# Fitting a nanobody to the helices of RsbW

The site considered here on RsbW, a bacterial serine-protein kinase, posed a common chemical problem: its helices mixed oily side chains with charged ones. Burying nonpolar surface is generally favorable, whereas taking water from a charge without supplying a partner is costly.

Target sequence: MKNIKNKIDKKLTIKSSTANLSTVRNFIKSSALECGFDEETTGKIILAVDEACTNIIKHAYNYSPDGEILVNVKFYNKKFSIIITDNGSSFDSSLIPEPNLEEYLKQKKVGGLGMFLMRKLMDQIKYSHPAKGKNRVTLVKYLS

Starting nanobody: QVQLQESGGGLVQPGGSLRLSCAASGFTLSFYLTYWVRQAPEKGLEWVSTIIIILDVIYYKDSVKGRFTVSRDNAKNTLYLQMNSLKPEDAAQYYCATIELFDKDPEYRGQGTQVTVSS

A model of the two together, with the target as the first chain:
């Protein structure tokens, strides 16, 4: 039985290629399980982070694989925070249209559900610009 | 290997009920978008219902709202479509289909089960 950690602060940097998403998934999985999240909640966190990274690859880097994405995981006081920073093109993610979900699902599409999934799976989402040329999304899940 | 198997179809009178099953093997339905579609003879596929299991969110075609109910049994890795107040226009081959939420790979679909409504 592994000790559950009360506090972590870990970082991972990847290139902006969808080929690197499995590395991010494993990083988040081990970090969330170490903090005491169950498998289902860990899966929800991974899915939300996956969609956030995909949005960055698509919108901030326009599928260029040469960009960087920094993924920082912090946990303290039952608050699991995933801070994802890129230096790609600035975009206002509030302007990404949320699909008409009923019509979208009638067409059996799953692409483009990213913002909907992140909002439903996480307790908090915050967008910020910590410095000129940098974009950040912070995803929060509380350990209950 | 991913597999879906529909069952529970049959012949019913108008106003009757059937419960269809969609049993999954080779994967856990929780991280999939799953939907029911149906096809009547010489017609295209018609969307009936979608469930996003991990979100516990279900959507229905307007013409079946209140008559059809999707439910699940996680222990059996199975979804159900309870169809009440069946009408002749509900007669069709019913399929369940699924798409993985992570990789959004090609759709998987079962062989279907036939629902017949006759007077």
């Amino acid at each position: 039985m592994k000790n559950i950690k009360n506090k972590i602060d870990k970082k991972l940097t990847i290139k902006s290629s969808t080929a690197n998403l499995s590395t991010v998934r494993n990083f988040i999985k081990s970090s969330a399980l170490e903090c005491g999240f169950d498998e289902e909640t860990t899966g929800k966190i991974i899915l939300a982070v996956d969609e956030a990274c995909t949005n960055i690859i698509k919108h901030a880097y326009n599928y260029s694989p040469d960009g960087e994405i920094l993924v920082n995981v912090k946990f303290y006081n039952k608050k699991f925070s995933i801070i994802i920073t890129d230096n790609g093109s600035s975009f206002d993610s509030s302007l990404i249209p949320e699909p008409n979900l009923e019509e979208y699902l009638k067409q059996k599409k799953v692409g483009g559900l990213g913002m909907f999934l992140m909002r439903k799976l996480m307790d908090q989402i915050k967008y910020s610009h910590p410095a000129k040329g940098k974009n950040r999304v912070t995803l929060v899940k509380y350990l209950s | 290997q991913v597999q879906l198997q529909e069952s529970g179809g049959g012949l019913v009178q108008p106003g009757g009920s059937l419960r269809l099953s969609c049993a999954a093997s080779g994967f856990t339905l929780s991280f999939y978008l799953t939907y029911w579609v149906r096809q009547a003879p010489e017609k295209g596929l018609e969307w009936v219902s979608t469930i996003i299991i991990i979100l516990d969110v279900i959507y229905y075609k307007d013409s079946v709202k209140g008559r059809f109910t999707v439910s699940r049994d996680n222990a059996k890795n199975t979804l159900y479509l309870q169809m009440n107040s069946l009408k002749p226009e509900d007669a069709a081959q019913y399929y369940c289909a699924t798409i993985e939420l992570f990789d959004k790979d090609p759709e998987y679909r079962g062989q279907g089960t036939q629902v017949t409504v006759s007077s």

Every structure and statement about binding here came from computation, not from experiment. Each round compared a variant with the incumbent, the best design so far. Residues are numbered sequentially along each chain, not by an antibody scheme.

## The binding loops: CDR1, CDR2 and CDR3

Round 1 combined Tyr35Val in CDR1 with Leu55Tyr in CDR2 and was predicted to diminish binding. One position lost an aromatic ring and the other gained one. Neither the start nor the variant could be placed reliably on RsbW, so contacts could not explain the result.

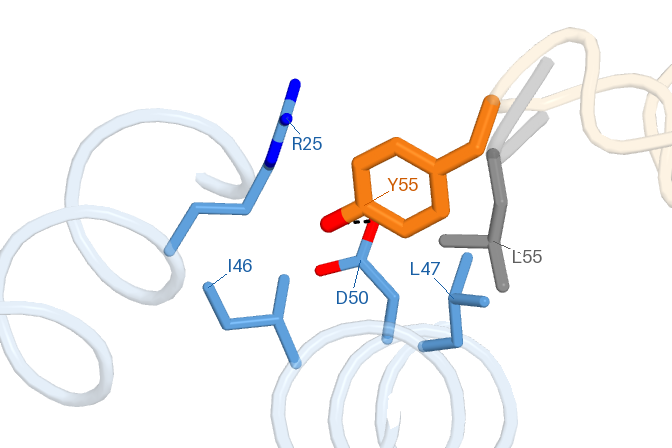
Leu55Tyr, with the old binder laid onto the new pose, showing the old side chain in gray, the new in orange, and target Arg25, Ile46, Leu47 and Asp50 in blue. Only one of the repeated predictions is pictured each time, with dashes for its possible hydrogen bonds; only those that persist from model to model count as bonds in the text.

In round 2, Ile99Leu in CDR3 was also predicted to diminish binding. The mutation moved a branch along the side chain without changing its size. The binder's placement remained uncertain, leaving the cause unknown.

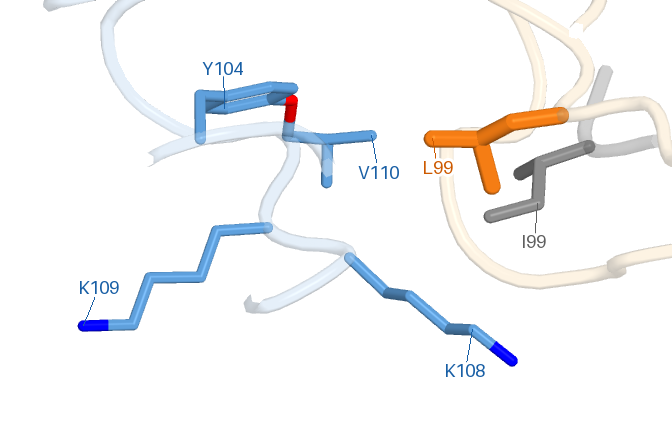
Ile99Leu with target Tyr104, Lys108, Lys109 and Val110.

Round 3 paired Thr50Ile in CDR2 with Glu107Tyr in CDR3, and predicted binding diminished. The pair traded a small polar residue and an acid for more hydrophobic ones, but again gave no trustworthy complex to interpret. The start remained the incumbent.

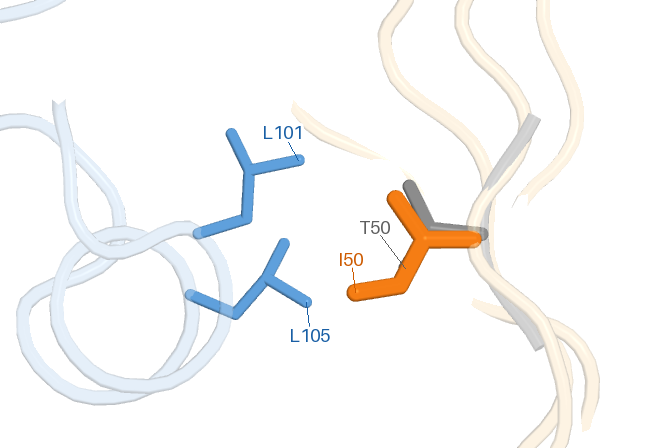
Thr50Ile with target Leu101 and Leu105, the old binder laid onto the new pose.

Leu55Val in CDR2, tried in round 4, was predicted to boost binding greatly. The nanobody now took a well-defined position, with Val55 against target Leu117, Lys120 and Leu121. Valine is one carbon shorter than leucine and branches nearer the backbone, so it plausibly fitted this helical surface where a longer side chain could not. This variant became the incumbent.

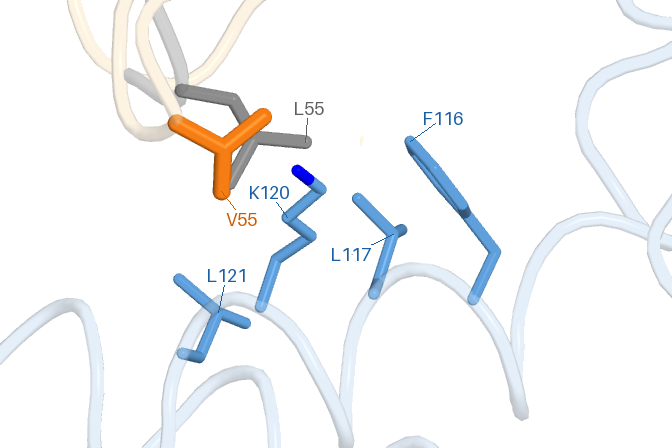
Leu55Val with target Phe116, Leu117, Lys120 and Leu121.

## The nonpolar faces of the target helices

Round 5 introduced Phe102Ala in CDR3, which was predicted to diminish binding sharply. The phenyl ring had rested against target Arg25, Ile46, Leu47 and Asp50. With only a methyl group left, the binder had no reliable placement, suggesting that the ring anchored the complex.

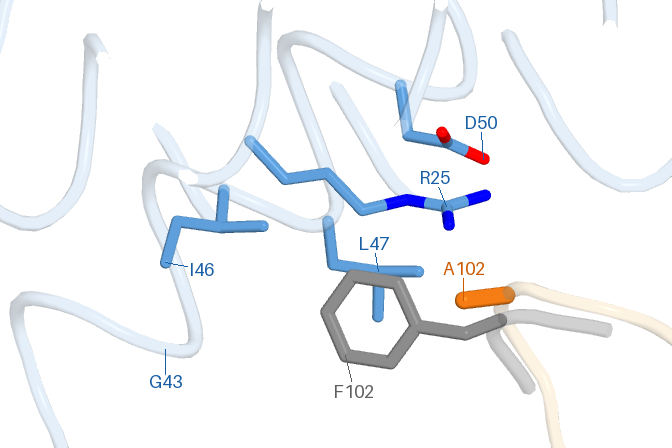
Phe102Ala with target Arg25, Gly43, Ile46, Leu47 and Asp50.

In round 6, Thr50Ile in CDR2 and Glu100Asp in CDR3 together were predicted to boost binding. Thr50 had touched target Leu105, and the oilier isoleucine reached target Leu101 as well. Neither acid at position 100 made a steady contact.

Binder Tyr35 and Trp47 shifted from target lysines onto Leu105, binder Leu33 met target Tyr104, and binder Asp62 no longer lay near the like charge of target Glu102. Better nonpolar packing and less repulsion may have helped, though neither mutation could be credited alone. Both were carried forward.

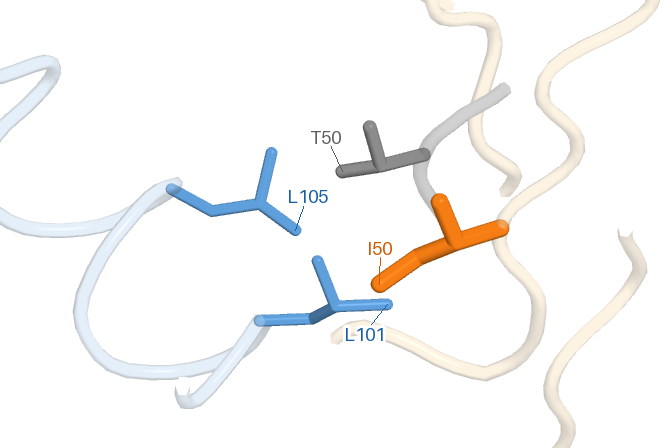
Thr50Ile with target Leu101 and Leu105.

Round 7 placed Val55Tyr and Val57Trp in CDR2, and predicted binding diminished greatly. Val55 had lain against target Leu117, Lys120 and Leu121, and Val57 against target Phe116. The variant lacked a dependable bound position, perhaps because one or both large rings crowded this helix.

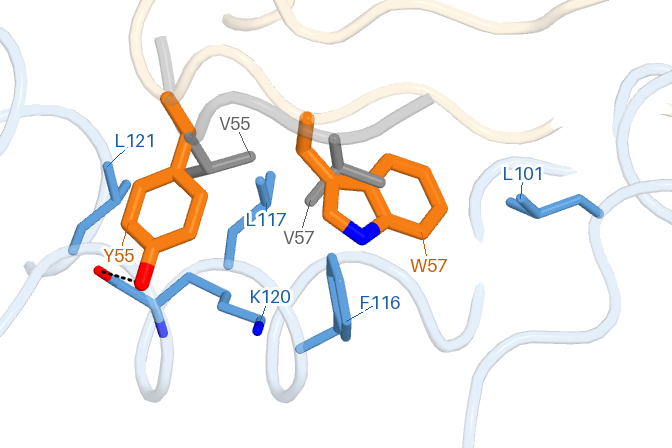
Val55Tyr and Val57Trp with target Leu101, Phe116, Leu117, Lys120 and Leu121.

Phe31Tyr in CDR1, the mutation of round 8, was predicted to diminish binding. Phenylalanine had covered target Gly43, Lys44 and Leu47, whereas tyrosine kept only Gly43. The added hydroxyl may have been hard to accommodate there, displacing the ring. Elsewhere, binder Ile54 lost target Glu40, and binder Trp47 exchanged its contact with target Leu105 for a hydrogen bond to target Glu102.

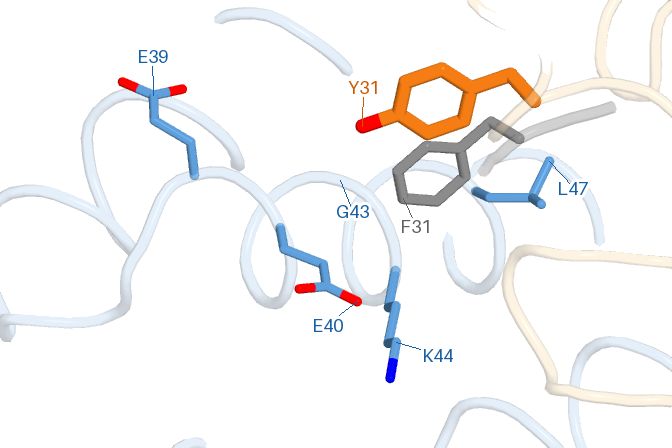
Phe31Tyr with target Glu39, Glu40, Gly43, Lys44 and Leu47.

Round 9 joined Val55Phe in CDR2 with Leu101His in CDR3, a pair predicted to diminish binding severely. Val55 had fitted against target Leu117, Lys120 and Leu121, and the binder's Leu101 against target Leu47. The variant could not be positioned with confidence. Excess bulk at 55, a polar ring facing leucine, or both could have been responsible.

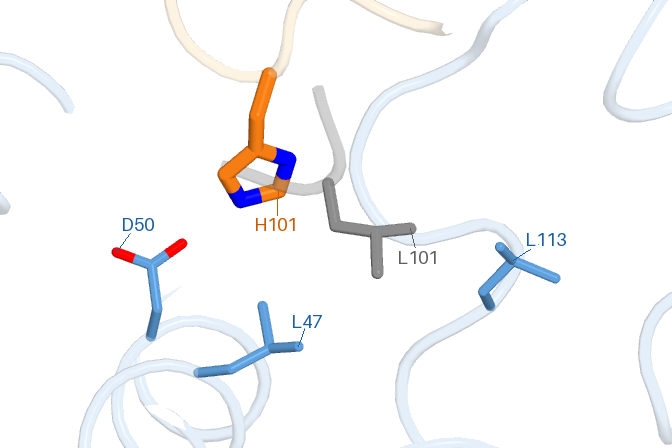
Leu101His with target Leu47, Asp50 and Leu113, the variant laid onto the earlier design's pose.

## Around target Leu101 and Lys108

Round 10 combined the reversion Ile50Thr in CDR2 with Pro106Lys in CDR3 and was predicted to boost binding. Position 50 kept target Leu101 but gave up Leu105, and neither proline nor lysine at 106 steadily touched RsbW. Within CDR3, however, Phe102 gained a backbone hydrogen bond to target Arg25, and Lys104 came against target Leu113.

Proline restricts the backbone, so its removal may have let the loop settle differently, although the pairing left that unproven. The new incumbent carried Val55, Asp100 and Lys106, with threonine restored at 50.

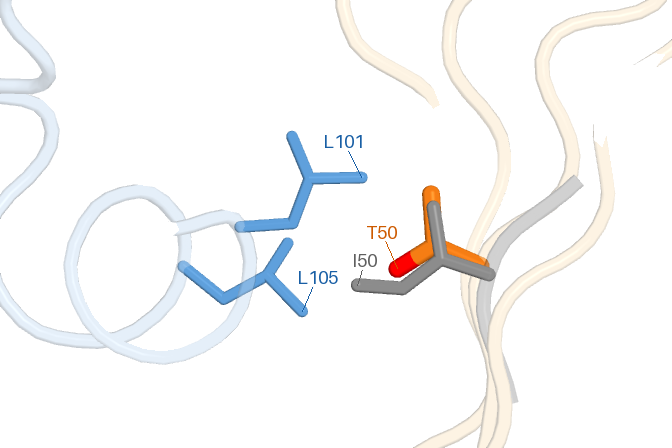
Ile50Thr with target Leu101 and Leu105.

With Glu107Thr in CDR3, round 11 diminished predicted binding. Glutamate had formed a salt bridge with Lys108 in a target loop. The short, neutral threonine found no steady partner, and binder Thr50 also lost target Leu101. The missing charge pair was the simplest explanation.

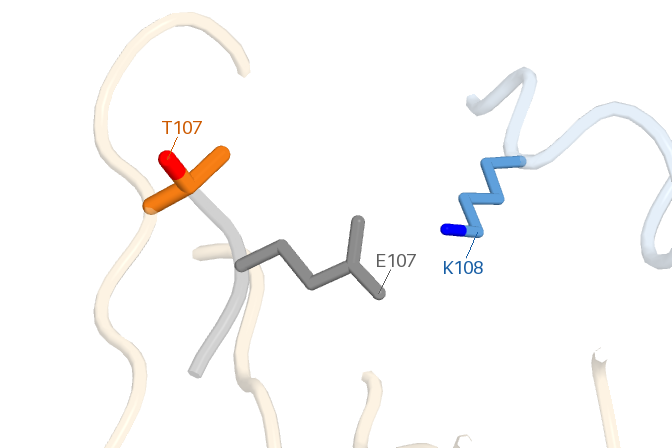
Glu107Thr with target Lys108.

## The helical surfaces around target Leu47 and Leu105

Round 12 tested Phe102Arg in CDR3, which was predicted to diminish binding greatly. Phenylalanine had nestled against target Arg25, Ile46 and Leu47, with a backbone hydrogen bond to Arg25. Arginine merely grazed Leu47, probably because a positive charge suited neither the oily surface nor the neighboring arginine. Binder Phe31 also lost target Lys44, and target Leu117 touched binder Leu101 instead of Val55.

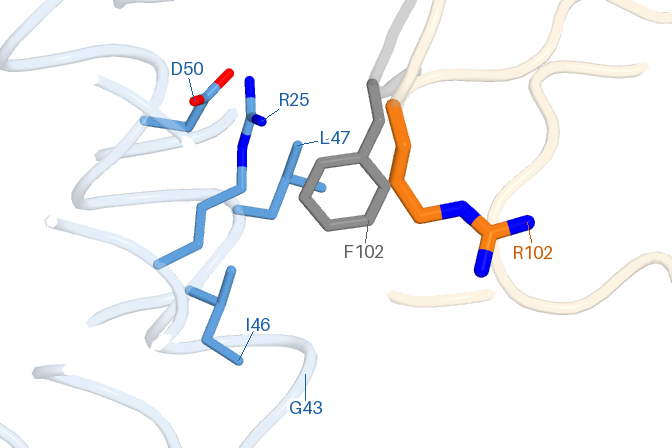
Phe102Arg with target Arg25, Gly43, Ile46, Leu47 and Asp50.

In round 13, Phe31Trp in CDR1 left predicted binding essentially unchanged. Tryptophan covered target Gly43, Lys44 and Leu47 as phenylalanine had, although binder Val55 lost target Leu117. Since a larger ring was tolerated, tyrosine's earlier difficulty more likely came from its hydroxyl than from its size. The incumbent kept Phe31.

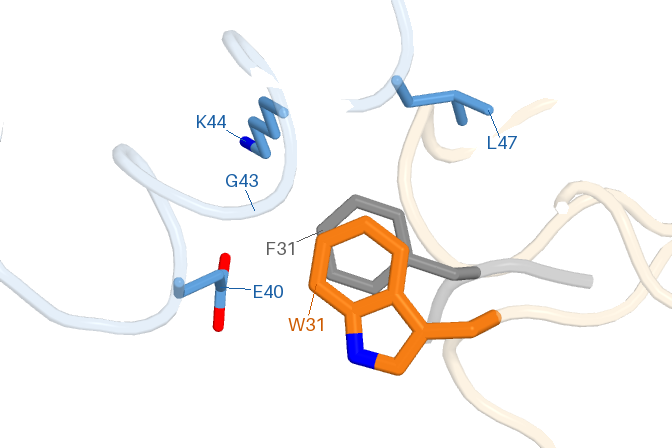
Phe31Trp with target Glu40, Gly43, Lys44 and Leu47.

Thr50Ala in CDR2 made little difference to predicted binding in round 14. Threonine had contacted target Leu101, while alanine only brushed target Leu105. Neighbors may have compensated, since binder Leu33 picked up target Leu101 and binder Ile52 reached target Leu117. Thr50 stayed, but appeared dispensable.

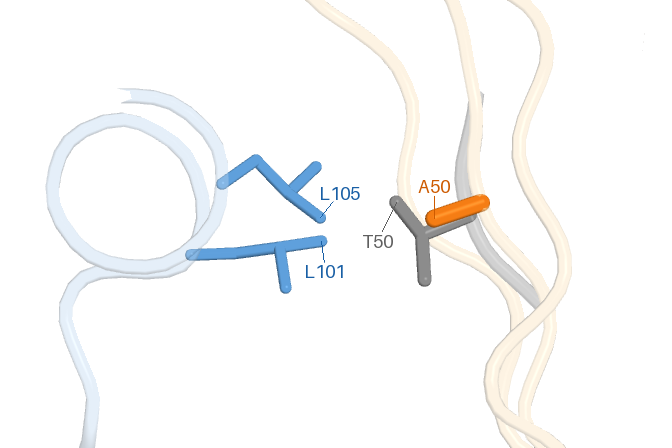
Thr50Ala with target Leu101 and Leu105.

Round 15 made two CDR3 mutations, Phe102Tyr and Glu107Asp, and was predicted to diminish binding steeply. Aspartate preserved the salt bridge with target Lys108. Tyrosine still met target Ile46 and Leu47 and formed a hydrogen bond to the backbone of target Gly43, but both the packing and the hydrogen bond with target Arg25 disappeared. These changes pointed toward position 102, without excluding a cost from the shorter acid. A new hydrogen bond need not repay what it displaces.

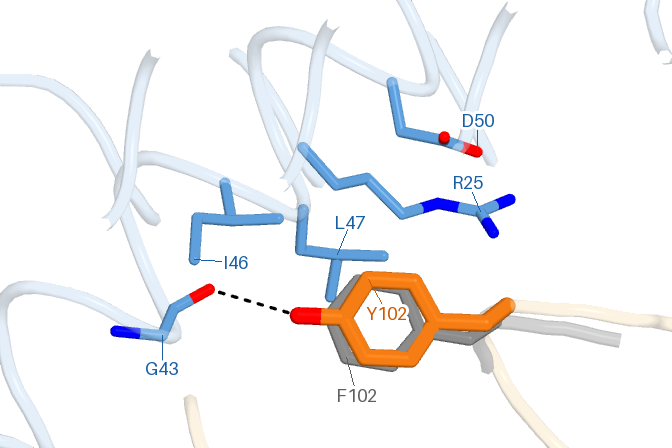
Phe102Tyr with target Arg25, Gly43, Ile46, Leu47 and Asp50.

In round 16, Ile54Val in CDR2 was predicted to leave binding about the same. Isoleucine had touched target Glu40, Lys44 and Leu121, and the shorter valine lost only Glu40. That contact between a hydrocarbon and an acidic residue apparently contributed little. Ile54 was retained.

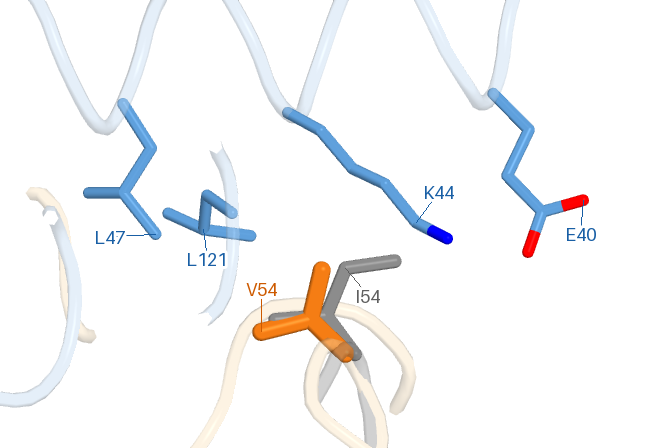
Ile54Val with target Glu40, Lys44, Leu47 and Leu121.

Round 17 paired Leu33Tyr in CDR1 with Phe102Val in CDR3, and predicted binding diminished greatly. Leu33 had only skimmed target Tyr104 and Leu105, whereas Phe102 had engaged target Arg25, Ile46 and Leu47. No reliable complex emerged for the variant. Valine was plausibly too small to replace the ring, though added bulk at 33 may also have interfered.

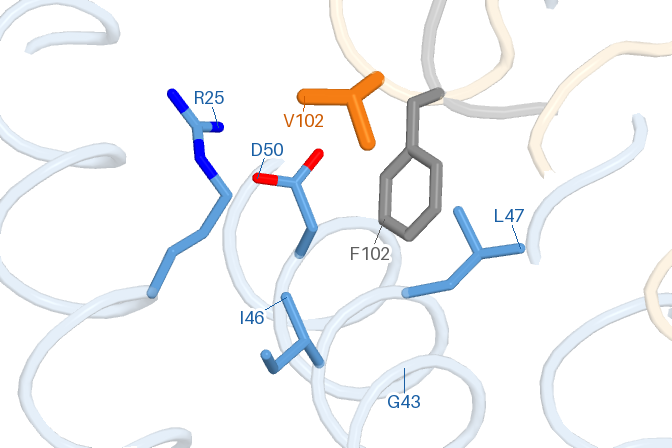
Phe102Val with target Arg25, Gly43, Ile46, Leu47 and Asp50.

## The whole interface

The best design of the series came from round 10. It differed from the start by Leu55Val, Glu100Asp and Pro106Lys, had a confidently modelled interface, and was predicted to bind far better.

Its sequence: QVQLQESGGGLVQPGGSLRLSCAASGFTLSFYLTYWVRQAPEKGLEWVSTIIIIVDVIYYKDSVKGRFTVSRDNAKNTLYLQMNSLKPEDAAQYYCATIDLFDKDKEYRGQGTQVTVSS

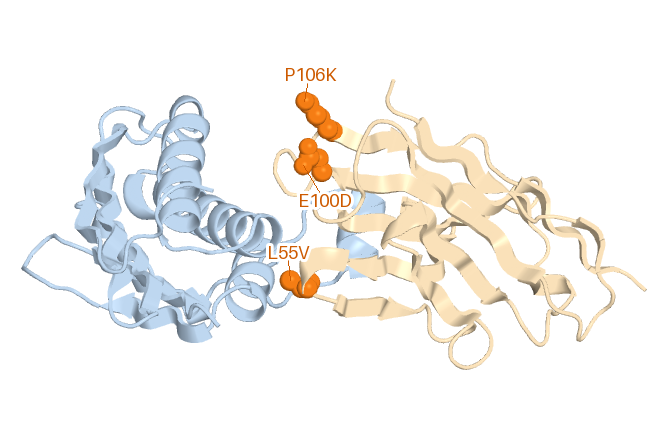
The whole complex, with RsbW in pale blue, the nanobody in pale orange, and side chains that differ from the start as orange spheres.

The predictions favored, above all, a compact valine at binder position 55 against target Leu117, Lys120 and Leu121, and a plain phenyl ring at 102 against target Arg25, Ile46 and Leu47. They also favored phenylalanine or tryptophan at 31 over target Gly43, Lys44 and Leu47, and an acid at 107 to pair with target Lys108. Binder Val57 and Leu101 supplied further nonpolar contacts, while position 50 tolerated alanine and 54 tolerated valine. Binder Asp100 and Lys106 arrived in favorable pairs, but their separate contributions remained unknown.

The choices to avoid, by these predictions, were leucine at 55, alanine or arginine at 102, tyrosine at 31, and loss of the charge at 107. Paired mutations cautioned, less conclusively, against aromatic rings at 55 and 57, histidine at 101, and tyrosine or valine at 102.